# Reshaping a nanobody against an Escherichia coli YhgA family transposase

Target, an Escherichia coli transposase YhgA family protein (possibly one domain of it): MFCWSVETSDGDGYIYCVIEHQSSAEKNMAFRLMRYATAAMQRHLDKGYDRVPLVVPLLFYHGETSPYPYSLNWLDEFDDPQLARQLYTEAFRWWISPSYLTMRSCNIGV

Starting nanobody: QVQLQESGGGLVQPGGSLRLSCAASGSISNIIMEGWYRQTPGNQRELVATIIGGYSPLYADSLKGRFTISRENAENTVYLQMNSLKPEDTAIYYCKYLILYYDHTYEEYWGQGTQVTVSS

Computed backbone of the complex, before any changes:
Amino acid sequence: MFCWSVETSDGDGYIYCVIEHQSSAEKNMAFRLMRYATAAMQRHLDKGYDRVPLVVPLLFYHGETSPYPYSLNWLDEFDDPQLARQLYTEAFRWWISPSYLTMRSCNIGV
Amino acid sequence: QVQLQESGGGLVQPGGSLRLSCAASGSISNIIMEGWYRQTPGNQRELVATIIGGYSPLYADSLKGRFTISRENAENTVYLQMNSLKPEDTAIYYCKYLILYYDHTYEEYWGQGTQVTVSS
Repeated sequence: MFCWSVETSDGDGYIYCVIEHQSSAEKNMAFRLMRYATAAMQRHLDKGYDRVPLVVPLLFYHGETSPYPYSLNWLDEFDDPQLARQLYTEAFRWWISPSYLTMRSCNIGV
Repeated sequence: QVQLQESGGGLVQPGGSLRLSCAASGSISNIIMEGWYRQTPGNQRELVATIIGGYSPLYADSLKGRFTISRENAENTVYLQMNSLKPEDTAIYYCKYLILYYDHTYEEYWGQGTQVTVSS
């Protein structure tokens, strides 16, 4: 797989492409492309940039099944795609923590 | 080999419109990106608009709403419709194609540039 960038403006932004070549279809391919996209976003920030870049996933599929048999929208891969769209397109929630470390031994069941 | 032919530039008054076109010819394989860039003297080329992988077009923030990129699938031609032109849009405009070949190599192709001048 290949990753490269297209500069949008001098010093202000980048667009990256993540390119995956595939000979057989994969059920969770859209989620894998999102993993690669977020990894590219993180590498960009690690270089010292302060904005998360846009990463465009591209899939070049040359397998026998046509058209591609799985959804390429990663939100469709969740057990409840409607809830996934609500969760991942809205602001994440936050709470003010207690003044002490009551969560040191928390067993999180998710 | 791929050759790009740009056209549609010229002199126009402020508020006017131009339509640039860029036709690709030669041994065309999978086009993965078409784009328009512009350059003023002493500056680097800057992205104006692009279509990557068939996703919805992407535009530079300052130009959104005035310019529209589109393509003609059957002719391997990409267009830039420029409306409400301002003197600061004066630049040489370049088209770019990025082509993926079956051996997984990528080739970048640039047009020769077409001058757009917006002045009274």

The site was a largely hydrophobic surface of β-strands, including target Phe2, Trp4, Cys17, Ile19, Val56, Leu58 and Phe60, with a polar side chain at target His21. The nanobody met it mainly through its three binding loops. CDR1 lay against target Phe60, CDR2 covered the area around target Val56, and CDR3 reached target Trp4 and His21.

Residues are numbered sequentially along each chain, not by an antibody scheme. Every structure and binding outcome here was computed rather than measured.

## 1. Positions 33 and 53

The first candidate had isoleucine in place of Met33 in CDR1 and leucine in place of Gly53 in CDR2. The original residues only grazed target Val6 and Leu58, respectively. It ranked worse than the starting design. Its position on the target was uncertain, so no contacts could explain the loss.

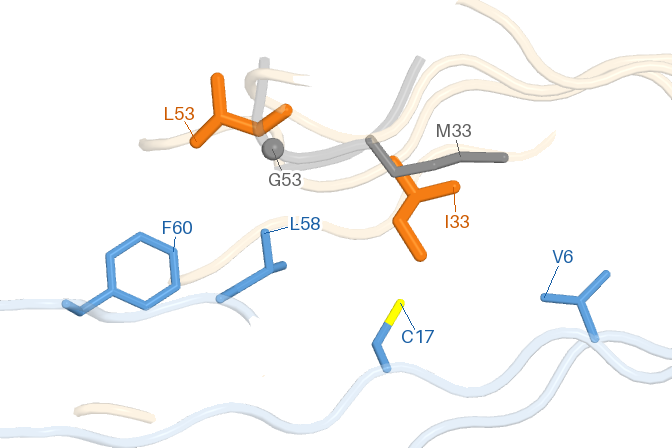
Isoleucine for Met33 and leucine for Gly53, with old side chains gray, new ones orange, and target Val6, Cys17, Leu58 and Phe60 blue. Throughout, dashed lines are the polar contacts of just the one model drawn; the text goes by what most predictions agree on, which may be fewer bonds.

## 2. Positions 58 and 59

CDR2 received isoleucine in place of binder Leu58, which touched target Leu54, and leucine in place of Tyr59, which had no consistent partner. Computed binding went up, and this became the best design so far.

Binder Ile58 now met target Ile15, while binder Leu59 still lacked a partner. Binder Ile52 and Tyr55 lost touch with target Leu58, and the tyrosine also left target Pro57. Isoleucine branches closer to the backbone than leucine and may have fitted better, though neither mutation was tested alone.

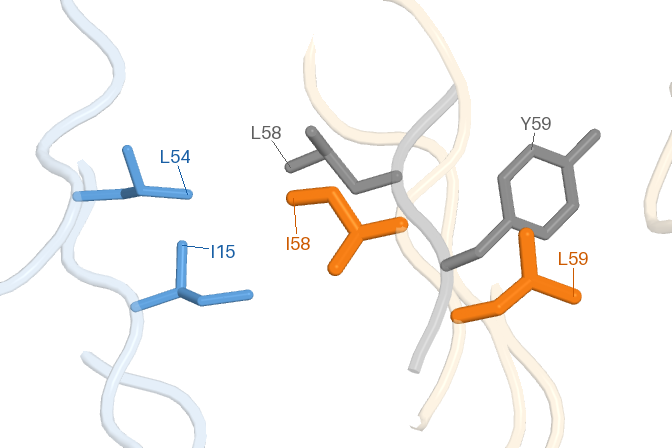
Isoleucine for binder Leu58 and leucine for Tyr59, with target Ile15 and Leu54.

## 3. Positions 52 and 55

This candidate put leucine in place of Ile52 and tryptophan in place of Tyr55. Both CDR2 residues had rested on target Val56, and the isoleucine also on target Ile15. The pair was predicted to destabilize the complex greatly. No reliable pose emerged, but altered branching or the larger ring may have crowded the patch.

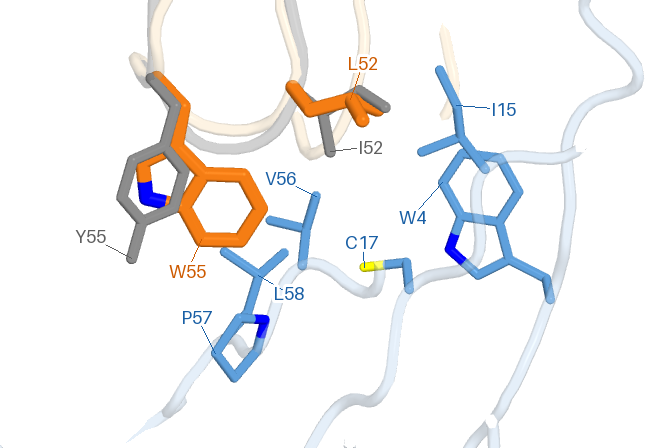
Leucine for Ile52 and tryptophan for Tyr55, overlaid on the earlier pose near target Ile15 and Val56.

## 4. Positions 32 and 106

Leucine went in place of Ile32, a CDR1 residue nestled among target Trp4, Leu58 and Phe60. In CDR3, phenylalanine went in place of Tyr106, which brushed target Trp4. Computed binding went down, and the binder could not be placed with confidence. Both mutations were conservative, suggesting that exact shape or the tyrosine hydroxyl mattered.

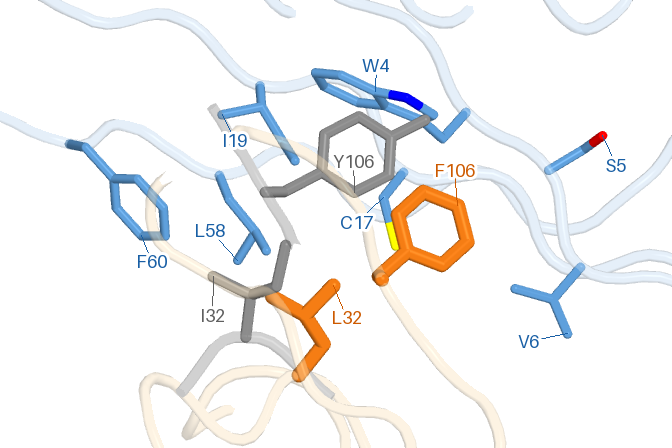
Leucine for Ile32 and phenylalanine for Tyr106, with target Trp4, Ile19, Leu58 and Phe60.

## 5. Positions 33 and 52

Next came glutamine in place of Met33, which lay against target Trp4, and leucine in place of Ile52, which contacted target Ile15 and Val56. The candidate ranked worse.

Binder Gln33 only skimmed target Trp4 and Val6, while binder Leu52 kept both partners and added target Cys17. Trading methionine's contact with an aromatic ring for a loosely held polar amide may have been costly, although leucine could also have contributed.

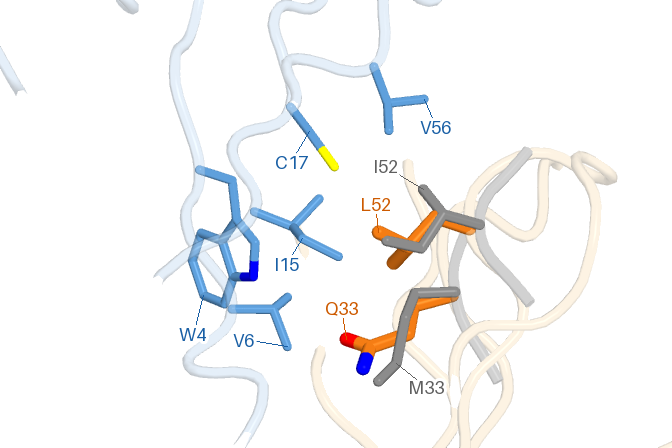
Glutamine for Met33 and leucine for Ile52, with target Trp4, Ile15, Cys17 and Val56.

## 6. Positions 53 and 55

CDR2 took alanine in place of Gly53, at the fringe of target Leu58, and asparagine in place of Tyr55, which covered target Val56. Predicted binding weakened sharply, leaving no dependable pose. A short amide would plausibly cover a hydrophobic valine less well than an aromatic ring.

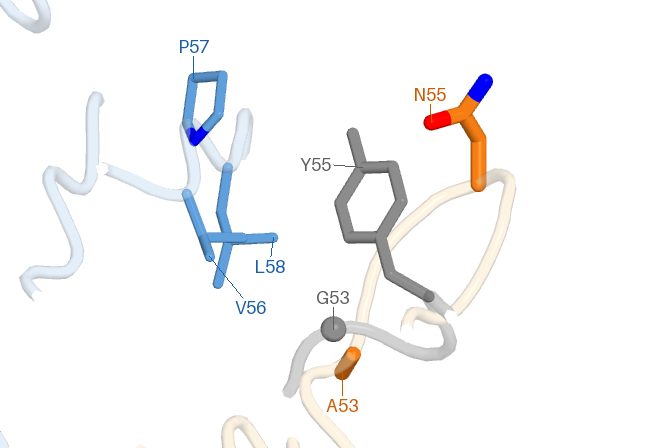
Alanine for Gly53 and asparagine for Tyr55, overlaid on the earlier pose with target Val56, Pro57 and Leu58.

## 7. Positions 32 and 100

Valine was tried in place of Ile32, which touched target Trp4, Leu58 and Phe60, along with methionine in place of Leu100, a CDR3 residue against target His21 and Phe60. The pair was predicted to be harmless but offered no clear gain, and was not kept.

Binder Val32 retained only target Phe60, and binder Met100 kept both of leucine's partners. Preserving hydrophobic cover of that ring may have sufficed.

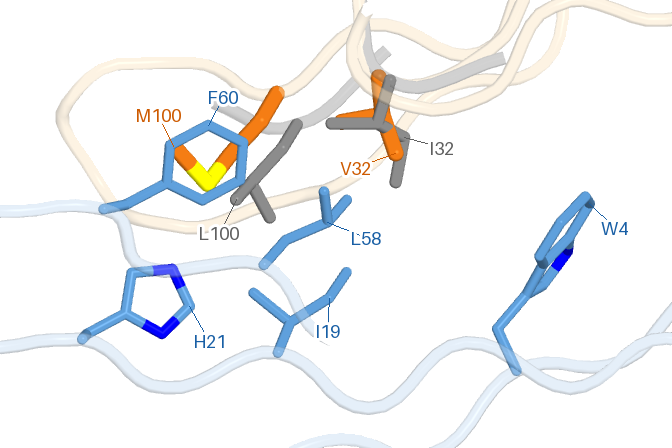
Valine for Ile32 and methionine for Leu100, with target Trp4, His21, Leu58 and Phe60.

## 8. Positions 58 and 106

This candidate carried glutamate in place of binder Ile58, which sat on target Ile15, and phenylalanine in place of Tyr106, which lightly touched target Trp4. It ranked worse and gave no trustworthy pose. A charge beside a hydrophobic side chain could be unfavorable, but the missing hydroxyl, shared with candidate 4, was another possible cause.

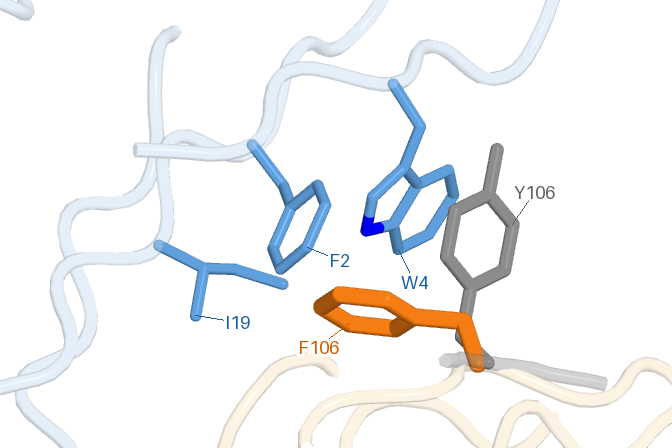
Phenylalanine for Tyr106, overlaid on the earlier pose with target Phe2, Trp4 and Ile19.

## 9. Positions 32 and 98

The mutations were threonine in place of Ile32 and, in CDR3, tryptophan in place of Leu98. Both old residues contacted target Trp4, and the isoleucine also reached target Leu58 and Phe60. Computed binding fell steeply. With the pose unresolved, added polarity at 32 and excess bulk at 98 remained only plausible explanations.

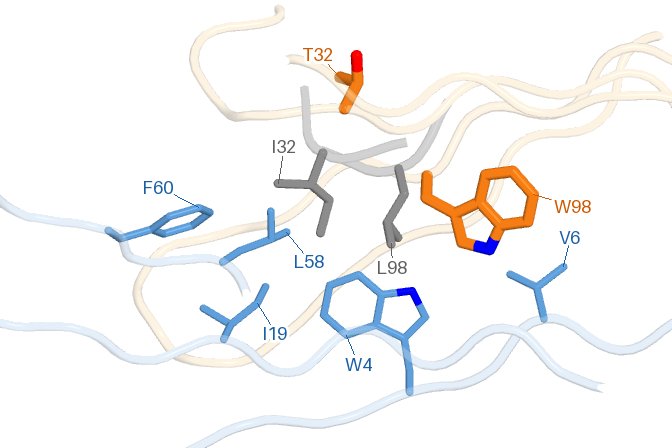
Threonine for Ile32 and tryptophan for Leu98, with target Trp4, Leu58 and Phe60.

## 10. Positions 33 and 55

Glycine in place of Met33 accompanied arginine in place of Tyr55. The old side chains had leaned on target Trp4 and Val56, respectively. The combination was predicted to be very harmful, and no clear binding arrangement emerged. Removing one side chain and charging the other probably sacrificed hydrophobic contact.

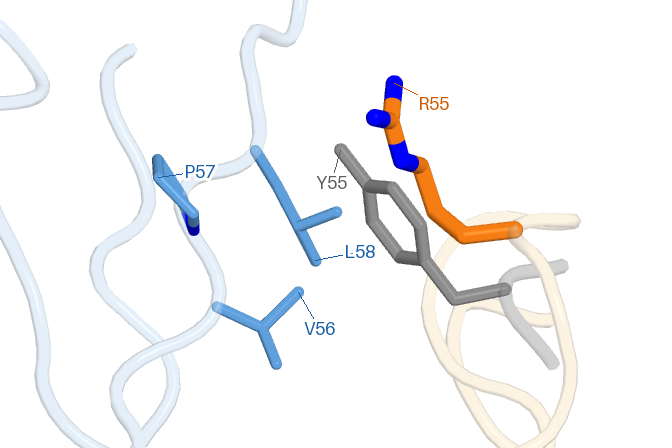
Arginine for Tyr55, with target Val56, Pro57 and Leu58.

## 11. Positions 53 and 55

Here aspartate stood in place of Gly53, which grazed target Leu58, and phenylalanine in place of Tyr55, which met target Val56. The candidate ranked far worse, with an uncertain pose. A carboxylate near leucine may have been poorly tolerated, though loss of the tyrosine hydroxyl could not be excluded.

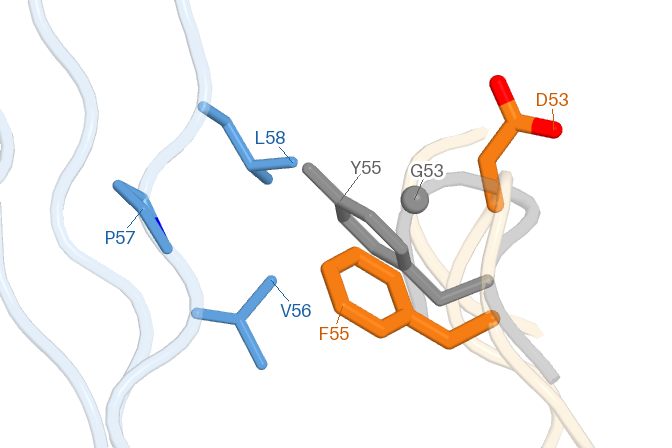
Aspartate for Gly53 and phenylalanine for Tyr55, with target Val56, Pro57 and Leu58.

## 12. Positions 53 and 100

Tryptophan went in place of Gly53, just within reach of target Leu58, and aspartate in place of Leu100, which touched target His21 and Phe60. Together they were predicted to weaken binding greatly. No pose was convincing, but crowding in CDR2 or a charge against target Phe60 could have been responsible.

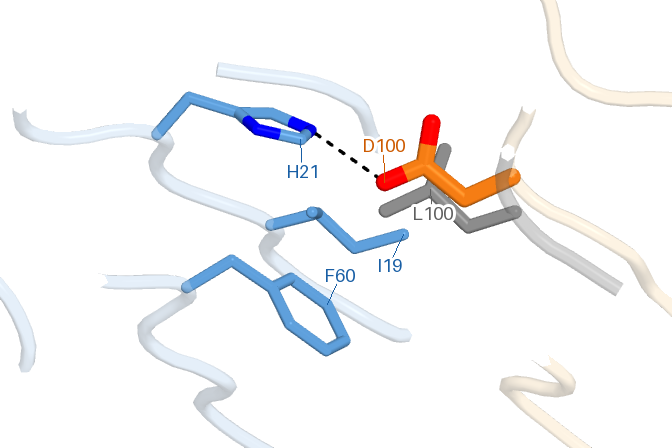
Aspartate for Leu100, with target Ile19, His21 and Phe60.

## 13. Positions 30 and 52

The binder received methionine in place of Asn30, a CDR1 neighbor of target Phe60, and phenylalanine in place of Ile52, which bridged target Ile15 and Val56. This was predicted to destabilize the complex. The new contacts could not be assigned, though a rigid ring may have fitted poorly in isoleucine's space.

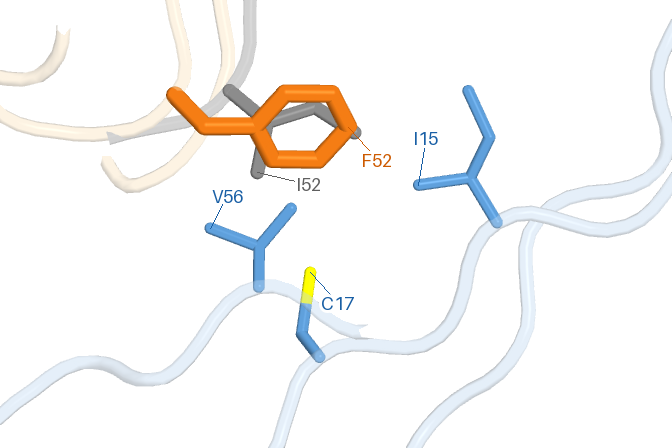
Phenylalanine for Ile52, with target Ile15, Cys17 and Val56.

## 14. Positions 98 and 100

CDR3 took isoleucine in place of Leu98, which rested on target Trp4, and threonine in place of Leu100, which lay against target His21 and Phe60. Computed binding rose sharply, making this the best design so far.

The pose shifted. Binder Ile98 reached target Phe2 as well as Trp4, and binder Thr100 kept leucine's partners while hydrogen-bonding to target His21. Binder Ile32 gained target Phe2 and Ile19, and framework Leu47 moved from target Thr8 to Trp4. Threonine probably suited this mixed surface by offering both a hydroxyl and a methyl group, but the gain belonged to the pair.

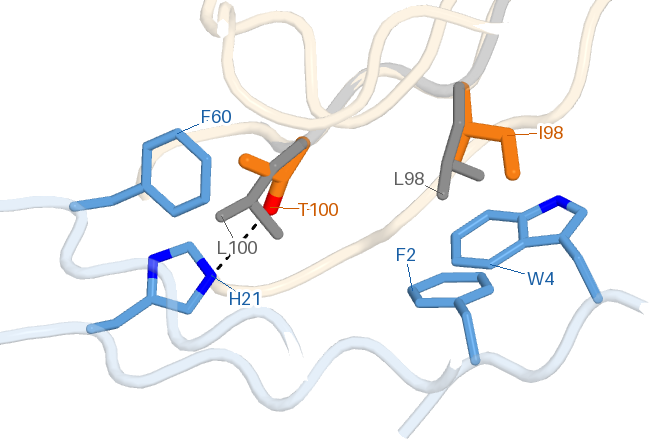
Isoleucine for Leu98 and threonine for Leu100, with the old binder overlaid on the new pose beside target Phe2, Trp4, His21 and Phe60.

## 15. Positions 32 and 102

Leucine was put in place of Ile32, now against target Phe2, Ile19 and Phe60, and phenylalanine in place of Tyr102, a CDR3 residue brushing target His62. The candidate ranked far worse.

Binder Leu32 exchanged target Phe2 for Trp4 and Leu58, binder Phe102 settled on target His62, and binder Tyr55 hydrogen-bonded to the backbone of target Pro57. However, framework Leu47 lost target Trp4, and framework Asp61 lost both its backbone hydrogen bond with target Glu7 and its contact with target Thr8. These losses may have outweighed the gains.

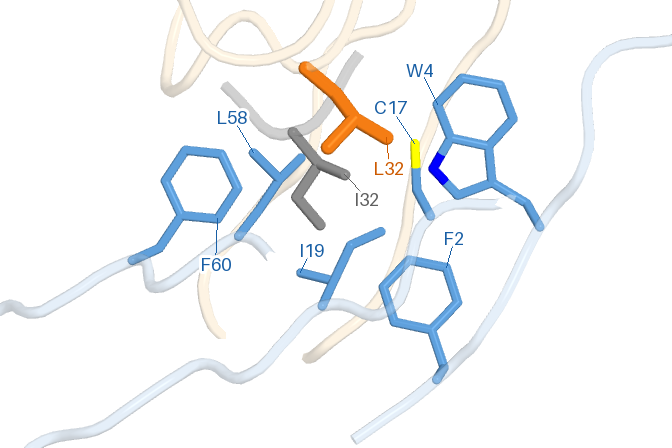
Leucine for Ile32, with target Phe2, Trp4, Ile19, Leu58 and Phe60.

## 16. Positions 53 and 101

This candidate had alanine in place of Gly53 and, in CDR3, asparagine in place of Tyr101. The old residues made glancing contact with target Leu58 and His21, respectively. Computed binding was essentially unchanged, and neither mutation was kept.

Binder Ala53 and Ile32 engaged target Leu58, while binder Asn101 had no lasting partner. The hydrogen bond to target His21 passed from binder Thr100 to binder His104. Alanine's tolerance here hinted that losing Tyr55 was the larger problem in candidate 6.

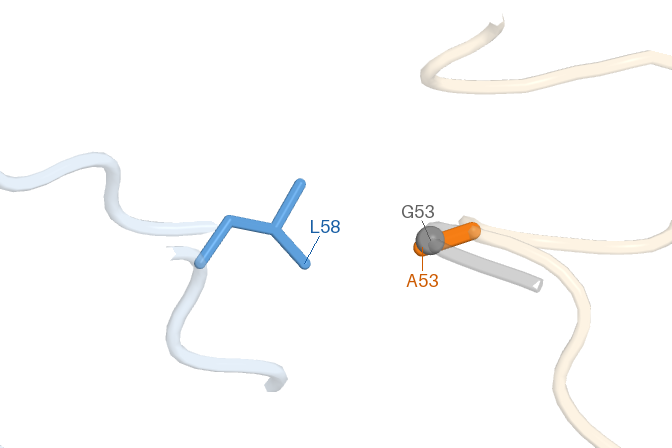
Alanine for Gly53, with target Leu58.

## 17. Positions 53 and 98

Tyrosine went in place of Gly53, which skimmed target Leu58, and phenylalanine in place of Ile98, which touched target Phe2 and Trp4. The pair was predicted to be strongly harmful, and the pose was unreliable. Crowding seemed plausible, since large residues at either position had accompanied earlier losses.

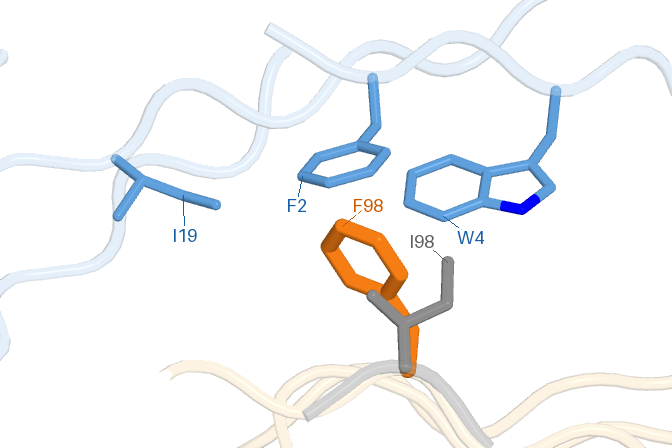
Phenylalanine for Ile98, overlaid on the earlier pose with target Phe2, Trp4 and Ile19.

## 18. Positions 59 and 104

Tyrosine returned in place of Leu59, which grazed target Val6 and Glu7, and alanine went in place of His104, a CDR3 partner of target His21. The candidate ranked about level and was not carried forward.

Both new residues kept the same contacts, suggesting that neither old side chain was essential. This also pointed tentatively to binder Ile58 as the useful mutation in candidate 2.

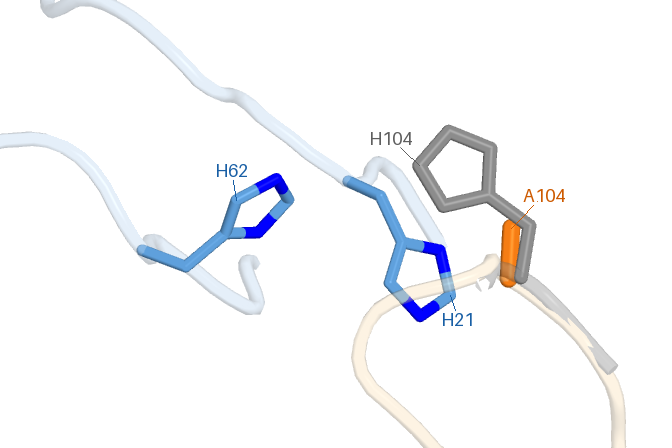
Alanine for His104, with target His21 and His62.

## 19. Positions 59 and 106

Aspartate was tried in place of Leu59, at the edge of target Val6 and Glu7, with arginine in place of Tyr106, which lay on target Phe2. Predicted binding weakened greatly.

The pose shifted, leaving binder Asp59 without a steady partner and binder Arg106 only brushing target Phe2 and Trp4. Binder Ile32 traded target Phe2 for Trp4 and Leu58, while binder Leu47 and Ile52 lost target Trp4. Lost aromatic packing, or repulsion between the aspartate and target Glu7, may have contributed.

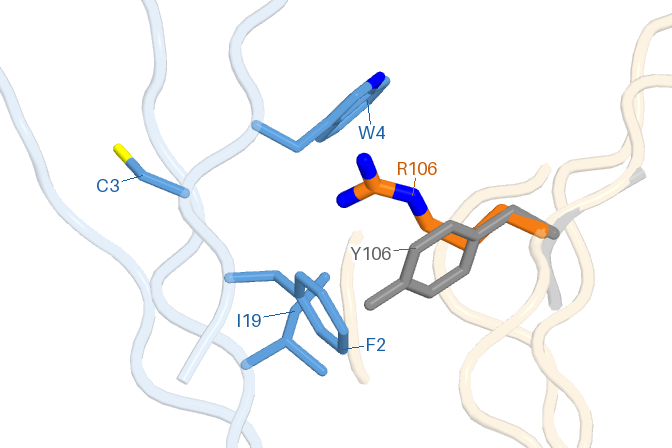
Arginine for Tyr106, with the old binder overlaid on the new pose beside target Phe2, Trp4 and Ile19.

## The overall best design

Candidate 14 was the overall best, carrying Ile58, Leu59, Ile98 and Thr100. It ranked far better than the start, and its interface was predicted with moderate confidence.

Final sequence: QVQLQESGGGLVQPGGSLRLSCAASGSISNIIMEGWYRQTPGNQRELVATIIGGYSPILADSLKGRFTISRENAENTVYLQMNSLKPEDTAIYYCKYIITYYDHTYEEYWGQGTQVTVSS

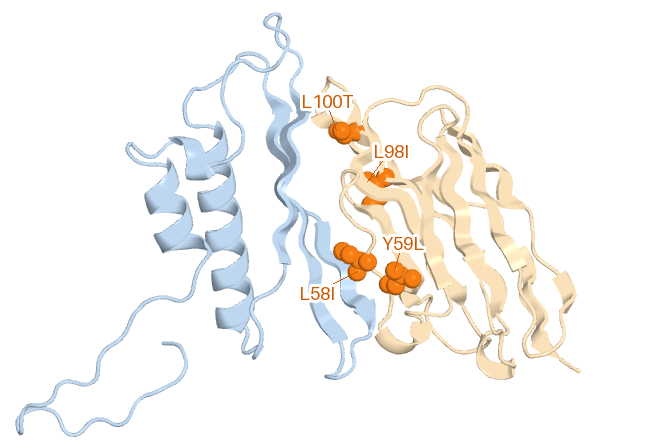
The whole final complex, with the target pale blue, the binder pale orange and side chains that differ from the start as orange spheres.

## What this target wants from a binder

The predictions favored medium-sized hydrophobic side chains across the target's strands. Binder Ile32, Met33, Leu47 and Ile98 covered the aromatic patch of target Phe2, Trp4 and Phe60, while binder Ile52 and Ile58 covered target Cys17, Val56 and Ile15. They also favored keeping binder Tyr55 over target Val56 and Leu58, and binder Tyr106 against target Phe2.

Polar groups were favored where they had partners: binder Thr100 with target His21, and framework Asp61 and Ser62 along target Glu7 to Ser9. Binder positions 59, 101 and 104 appeared to allow some variation.

The predictions argued against aromatic rings at binder positions 52 and 98, anything larger than alanine at 53, leucine at 32 or 52, and new charges facing the hydrophobic surface. Because mutations always came in pairs, each of these preferences remains an inference.